# Fitting a helical minibinder to the toxin RelE

The binder covers a mixed surface on RelE, an addiction module toxin from Cyanophyceae: a strand with exposed backbone, nearby loops and a largely polar helical patch. All structures and outcomes here are computed predictions, and none has been measured.

Target sequence: MVIKSKYLIQLHKLINIEDLPLLPSEVRTDFQKYQQILSLNPYQTYEIPSHNLSGKLVNCRALEIDQNQVVYRLVYRVYEVPAPKRILILSFAEHDLAYAKAKERK

Starting binder, 94 residues: SSEAERRAELRRRVYDMLNDLQDLVIRVLEEASERAESEEEEERVEEFADFMQEKFRQFENAISRYVFEDPDNEAYQAYYAEVMEALDDFLASQ

A model of the two together, with the target as the first chain:
């Protein structure tokens, strides 16, 4: 591989079991692309808007994924220590559901 | 519907397999990073992490194909074996 990953991607155990099956195939098939973007830079997420979260989800961030008039969020937390640096993907779902699931899983 | 329930349980078992292996590999990587005493050792751990992330991508794709597209395609089993072998090789090299 020519470009080195900066962060190891970790999926919450329920991502594949609960979240992905509920997504349209069009949205679900882009999940690998989002992981790749996050592994390179979770703060400047090339072409995909993202932002810090607050409240109960302080220390988490969300990718803003809007498709077919539906607002999706991919919620993740960045661990800079201990090495290796990693990103825990907490949820990937429609907006309100994504945040509700992330709060339960954090 | 009992067939749908059987398929859902099978999917859960396969994803548990993925999740358990992910947890193991992350634990091995964290321990290796903690024990690394030189820049060269840290670089080897990082290279292995990059390698394993690609292997997990392939494994996830094979599981997705089995789960969502072709239930007769059990190629994910070979990718599981590849991940286990790579992990064993890394541990032996430490």
């Amino acid at each position: 591989m020519v470009i080195k990953s900066k962060y190891l991607i970790q999926l919450h155990k329920l991502i594949n079991i609960e979240d992905l099956p509920l997504l349209p195939s069009e949205v679900r098939t882009d999940f690998q692309k989002y992981q790749q973007i996050l592994s390179l830079n979770p703060y400047q997420t090339y072409e995909i808007p993202s932002h810090n979260l607050s409240g109960k989800l302080v220390n988490c961030r969300a990718l803003e994924i809007d498709q077919n008039q539906v607002v999706y969020r991919l919620v993740y937390r960045v661990y800079e220590v201990p090495a290796p640096k990693r990103i825990l993907i907490l949820s990937f779902a429609e907006h309100d559901l994504a945040y509700a699931k992330a709060k339960e899983r954090k | 519907s009992s067939e749908a329930e059987r398929r859902a349980e099978l999917r859960r078992r396969v994803y548990d397999m993925l999740n358990d292996l992910q947890d193991l590999v992350i634990r091995v990587l964290e321990e290796a990073s903690e024990r690394a005493e030189s820049e060269e050792e840290e670089e080897r751990v990082e290279e292995f992490a990059d390698f394993m992330q690609e292997k997990f991508r392939q494994f996830e794709n094979a599981i997705s194909r089995y789960v969502f597209e072709d239930p007769d395609n059990e190629a994910y089993q070979a990718y599981y074996a590849e991940v286990m072998e790579a992990l064993d090789d890394f541990l032996a090299s430490q």

Each step edits the baseline, meaning the best design so far.

## The strand and its approach

Step 1 is Q53L, and the variant is predicted to associate with RelE far less readily than the baseline. On binder helix 2, Gln53 hydrogen-bonds to the backbone of target Tyr7 and Ile9 and rests against Leu8 and Ile9. With leucine, no reliable bound arrangement emerges, plausibly because a hydrocarbon side chain cannot satisfy those backbone groups.

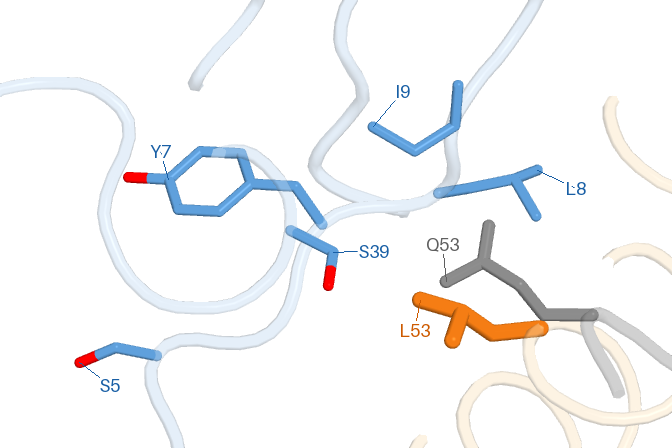
Q53L beside target Tyr7, Leu8 and Ile9, with the old side chain gray, the new one orange and target residues blue. In every panel, a dashed line is a polar contact in that particular model; the description keeps to bonds found in a majority of the models.

Step 2 pairs R12V with Q53N, which probably leaves modelled binding about as tight. Binder Asn53 keeps the backbone hydrogen bonds and adds one to target Ser5, while binder Asp50 engages target Lys4 and Ser5. Binder Val12 grazes target Ile17, where arginine had no steady partner. The pair is not kept, but it suggests that an amide suits position 53.

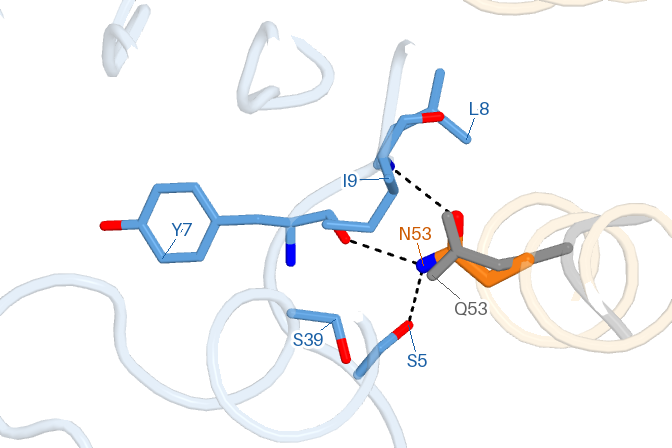
Q53N beside target Ser5, Tyr7, Leu8 and Ile9.

In step 3, D50Q has a roughly neutral predicted influence on binding. The baseline's Asp50 has no lasting contact, whereas glutamine meets target Lys4 and hydrogen-bonds to the Ser5 backbone. That bond may merely replace one to water, and aspartate stays.

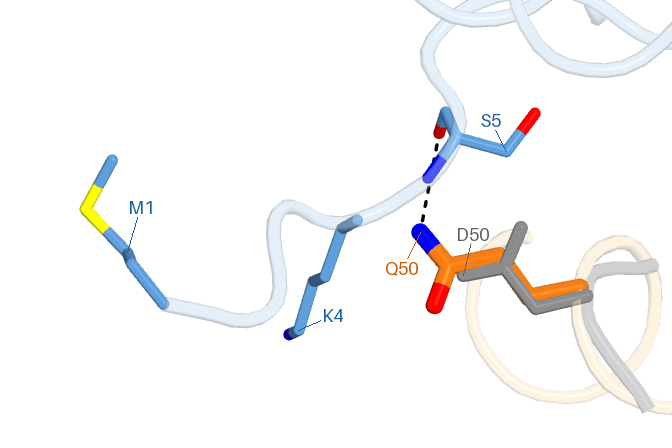
D50Q near target Met1, Lys4 and Ser5.

## The strand's flanks and neighboring loops

Step 4 combines S33N and E60D, and the variant is expected to associate less readily. Binder Asn33 keeps serine's contact with target Ala83 and adds a bond to its backbone, while binder Asp60 bonds to target Gln32 as glutamate did. Among other changes, the salt bridge from binder Glu30 to target Arg86 disappears. The binder may have shifted, though neither edit can be blamed alone.

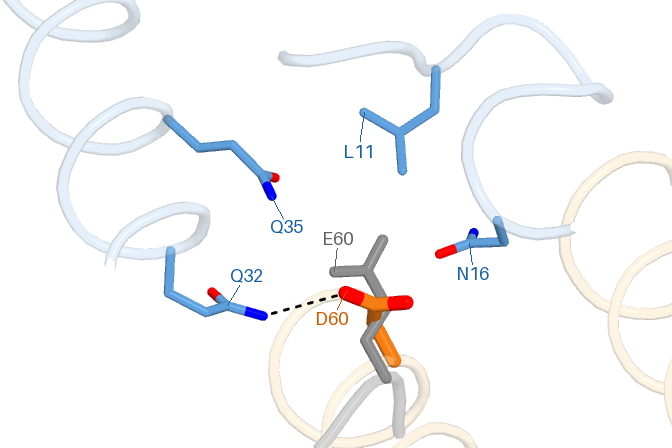
E60D near target Gln32 and Gln35.

Step 5, Y15Q, probably loosens predicted binding. On binder helix 1, Tyr15 lies against target loop residues Asn16 and Ile17. Glutamine bonds to Asn16 and touches Lys13 and Ile17, but binder Asn19 and Gln22 lose their bonds to the target backbone at Lys13 and Leu11. The ring may help seat this stretch of helix.

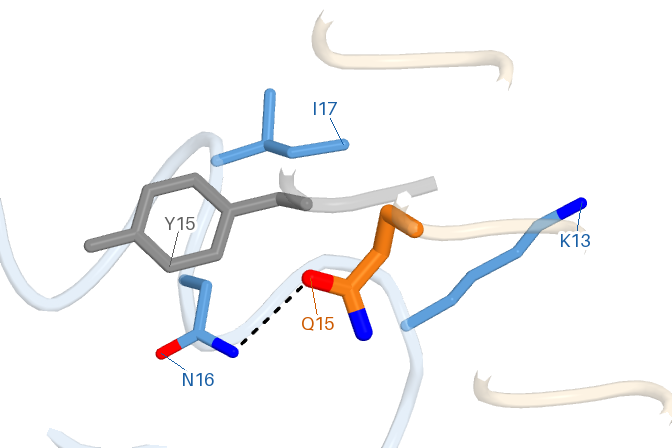
Y15Q beside target Lys13, Asn16 and Ile17.

In step 6, L18H is computed to disfavor binding. Binder Leu18 only brushes target Asn16, and histidine finds no steady partner. The damage looks indirect: a polar ring may disturb the binder's own packing, consistent with its Asn19 losing the bond to target Lys13.

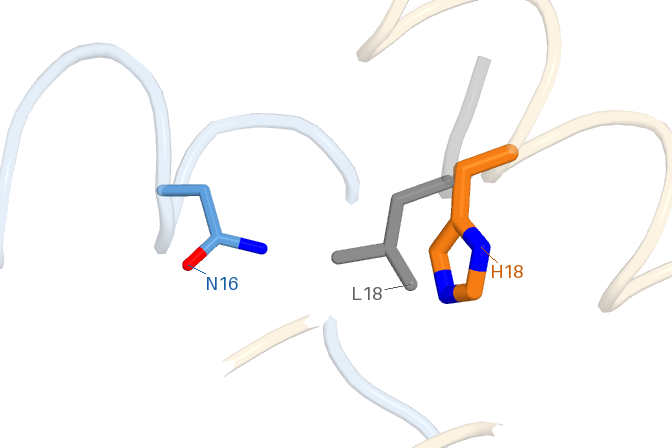
L18H near target Asn16.

Step 7 makes L29F, with association predicted to be less favorable than the baseline's. Both leucine and phenylalanine sit against target Leu8 and Pro84, so the contacts do not explain the drop. Perhaps this small nonpolar patch accommodates a rigid ring poorly.

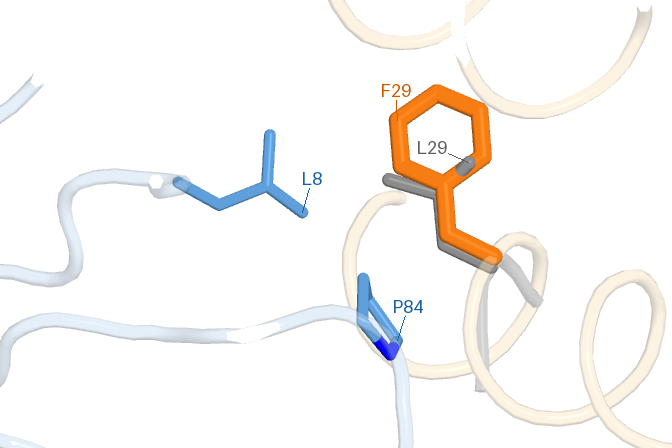
L29F beside target Leu8 and Pro84.

Step 8 joins I26L and L29I, leaving modelled binding far weaker. Binder position 26 keeps target Gln10 but loses Leu8, while position 29 keeps Leu8 but loses Pro84. Binder Gln22 also lets go of target Gln10 and Leu11. These swaps preserve size, so branching seems to matter at one or both sites.

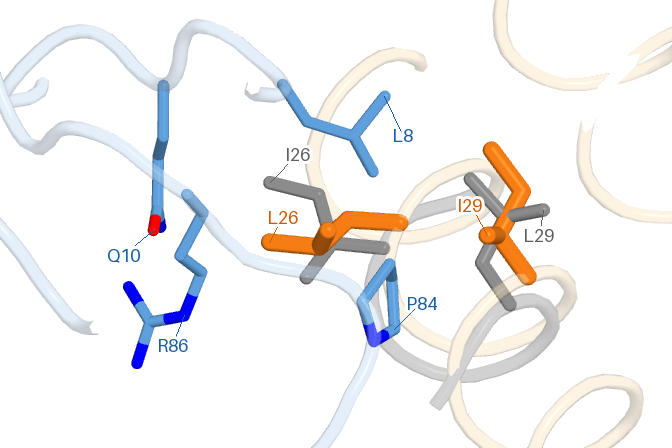
I26L and L29I among target Leu8, Gln10, Pro84 and Arg86.

In step 9, N19W is predicted to work against binding. Tryptophan spreads over target Gln10, His12 and Lys13 but gives up asparagine's bond to the Lys13 backbone. Binder Gln22 and Gln53 also lose bonds to the strand. Broader coverage apparently cannot replace well-placed polar groups here.

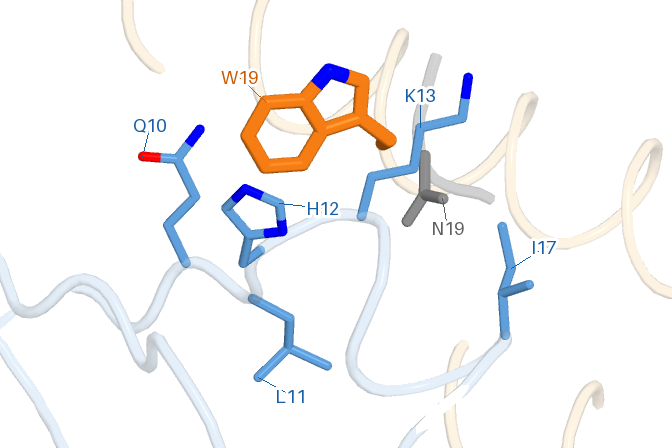
N19W beside target Gln10, His12 and Lys13.

Step 10, Y15I, gives a variant expected to associate less readily. Isoleucine still touches target Asn16 and Ile17, yet binder Asn19 again loses its bond to target Lys13. Since glutamine also fell short, tyrosine's shape may count for more than polarity or greasiness alone.

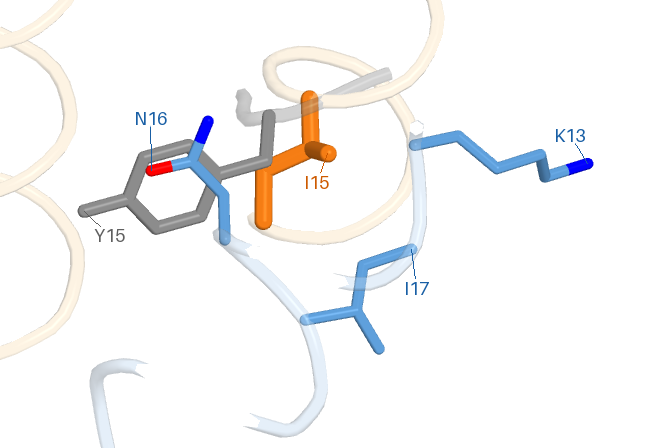
Y15I beside target Lys13, Asn16 and Ile17.

Step 11, D50E, probably leaves computed binding about as tight. Glutamate reaches target Lys4, which aspartate does not, but forms no salt bridge. As with glutamine, this added contact seems worth little. The starting design is still the baseline.

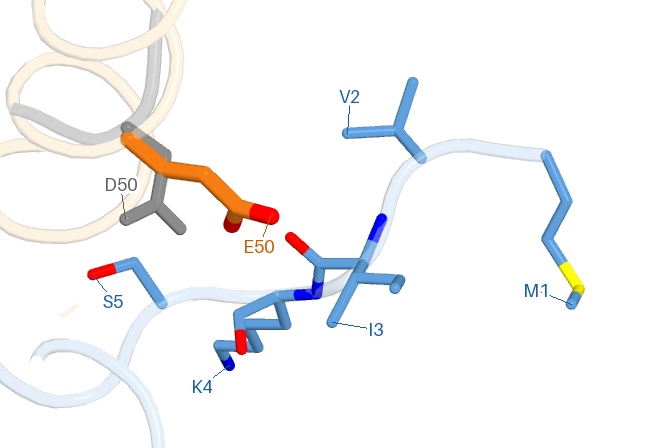
D50E near target Ile3, Lys4 and Ser5.

## The helical patch

In step 12, F68Y is predicted to favor binding strongly, and it enters the baseline. Binder Phe68 lies against target Pro21 and Arg28. Tyrosine retains only Arg28, and binder Arg57 eases away from target Gln32. These contacts do not explain the gain. A hydroxyl might suit the polar surroundings of an arginine, although no new hydrogen bond appears.

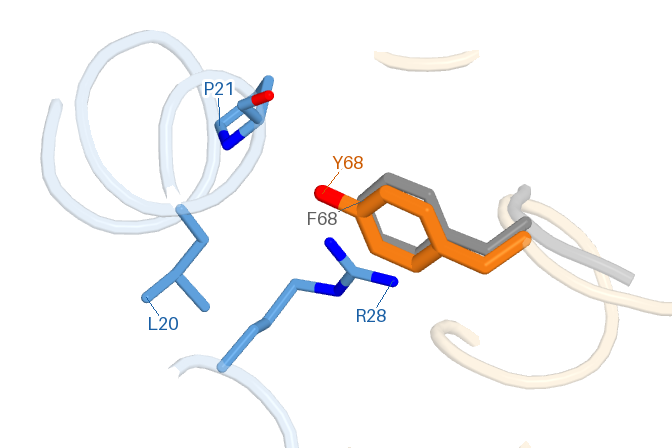
F68Y beside target Leu20, Pro21 and Arg28.

Step 13 combines R57Y and R65K, and the variant is predicted to associate more readily, so both carry forward. Where binder Arg57 only skimmed target Gln32, tyrosine lies across Gln32, Gln35 and Gln36, with a backbone hydrogen bond to Gln32. The gain comes despite binder Gln53 losing target Tyr7 and Leu8, and binder Glu60 its bond to Gln32. A ring covering flat amides is a plausible cause, since neither residue at binder position 65 steadily touches RelE, but the edits are not tested separately.

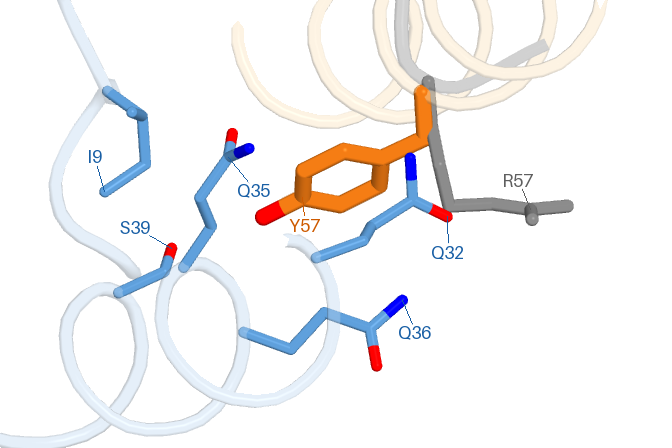
R57Y beside target Gln32, Gln35 and Gln36.

Step 14 brings N19D and Y68H, which probably leave modelled binding much looser. Binder Asp19 still touches target Lys13 but loses the backbone bond, perhaps because a carboxylate cannot donate as an amide does. Binder His68 stays against target Arg28 with a smaller ring. Either edit could be responsible, and both are dropped.

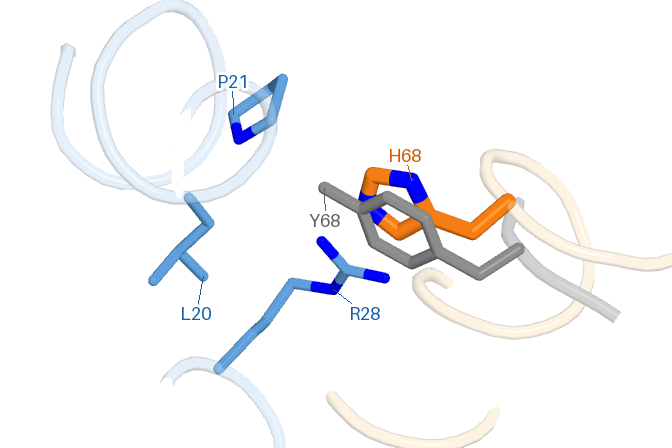
Y68H beside target Leu20, Pro21 and Arg28.

## Around the strand and its borders

In step 15, E30I with A49F is computed to be roughly neutral for binding. Binder position 30 trades its salt bridge with target Arg86 for contact with Pro82. Binder Phe49 covers target Lys6, Tyr7, Leu8 and Pro84, where alanine hardly reached Leu8, and binder Gln53 regains its lost strand contacts. Gains and losses may cancel, and neither edit is kept.

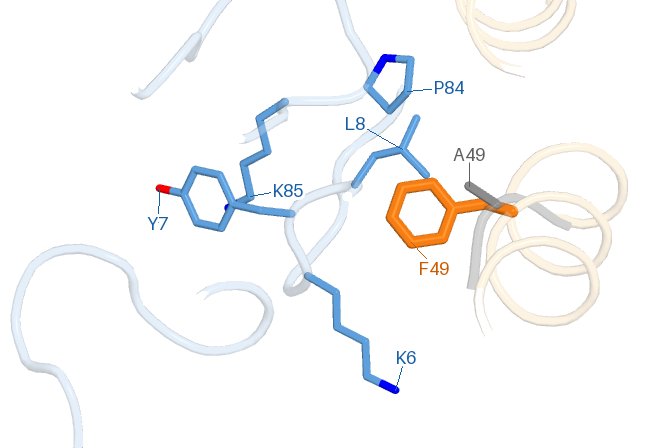
A49F among target Lys6, Tyr7, Leu8 and Pro84.

Step 16, Y57W, gives a variant expected to associate about as readily as the baseline. Tryptophan preserves tyrosine's contacts, reaches target Ser39 and bonds to Gln35, while binder Leu29 loses target Leu8. Either ring seems adequate for this patch, and tyrosine stays.

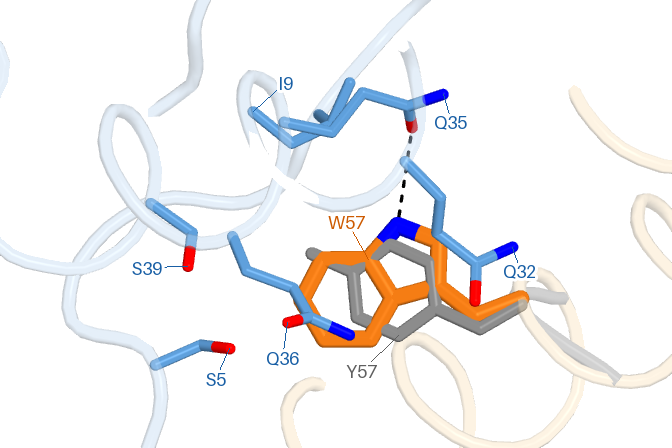
Y57W beside target Gln32, Gln35, Gln36 and Ser39.

Step 17 pairs S33H with D50Q, probably leaving predicted affinity about the same. Binder His33 extends serine's contact with target Ala83 to Pro84, and binder Gln50 again bonds to the backbone of target Ser5. Both sites appear to tolerate these edits, and the baseline stands.

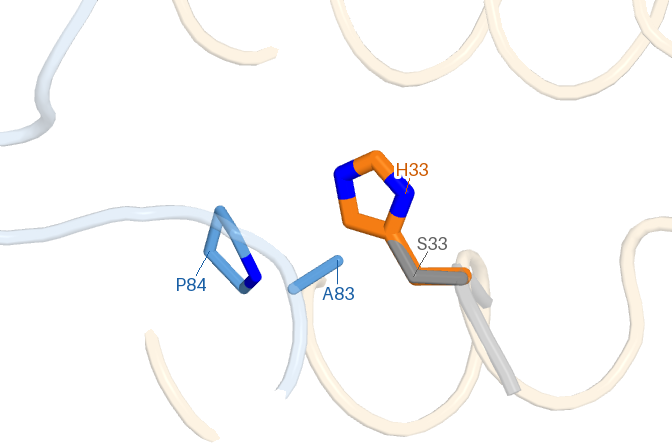
S33H beside target Ala83 and Pro84.

In step 18, I26F has little modelled influence on binding and is not kept. In this baseline, binder Ile26 touches only target Gln10. Phenylalanine adds Leu8, Ile9 and Arg86, and binder Asp50 gains a salt bridge to target Lys6. However, binder Leu29 loses target Leu8, so the ring may mostly redistribute the packing.

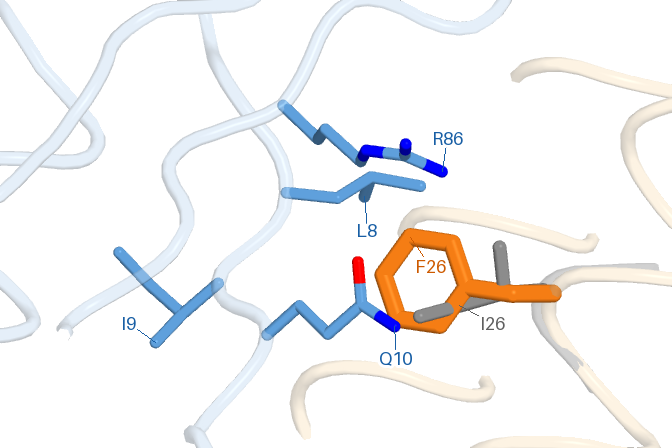
I26F among target Leu8, Ile9, Gln10 and Arg86.

Step 19 combines Y15Q and D50E, and the variant is predicted to associate far less readily. Binder Gln15 keeps tyrosine's partners and bonds to target Lys13 and Asn16, while binder Glu50 reaches target Lys4 and Ser5. Yet the binder loses Asn19's bond to the target backbone, Leu29's contact with target Leu8 and Glu30's salt bridge. The earlier single edits point to Y15Q as the likelier cause, though they used a different baseline.

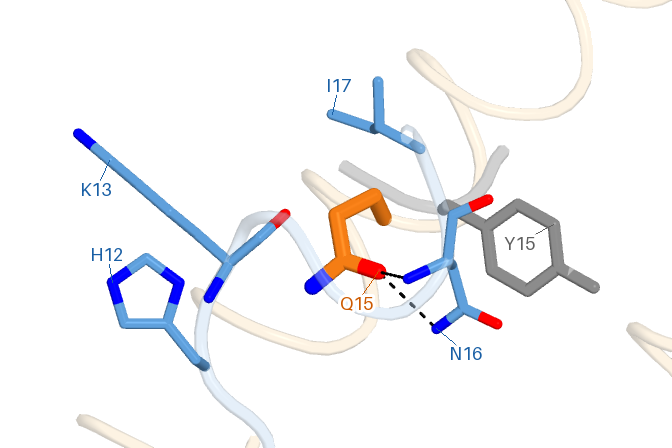
Y15Q beside target His12, Lys13, Asn16 and Ile17.

## The whole interface

The best design carries R57Y, R65K and F68Y, and is predicted to bind far better than the start.

Final sequence: SSEAERRAELRRRVYDMLNDLQDLVIRVLEEASERAESEEEEERVEEFADFMQEKFYQFENAISKYVYEDPDNEAYQAYYAEVMEALDDFLASQ

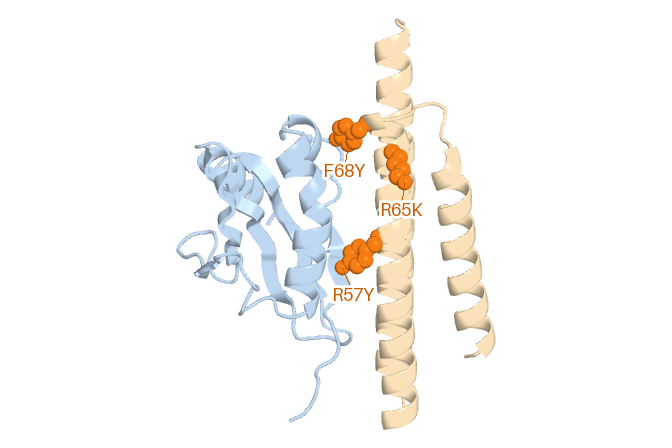
The final complex, with RelE pale blue, the binder pale orange and the side chains changed by R57Y, R65K and F68Y as orange spheres.

Over RelE's helical patch, the predictions favor aromatic rings with a polar group: binder Tyr68 against target Arg28, and tyrosine or tryptophan at position 57 (tested only alongside Lys65) across the target's glutamines. Along the exposed backbone they favor amides at binder positions 19 and 53, with the unedited Gln22 bonding there too. They also favor keeping binder Tyr15 on target Asn16 and Ile17, and binder Leu29 on target Leu8 and Pro84.

They argue against leucine at binder position 53, histidine at 18, bulky rings at 19 or 29, and removing the ring at 15. The pairs I26L with L29I, S33N with E60D, and N19D with Y68H also fare poorly. Extra contacts from binder positions 26, 33, 49 and 50 bring no clear predicted gain in the combinations tried.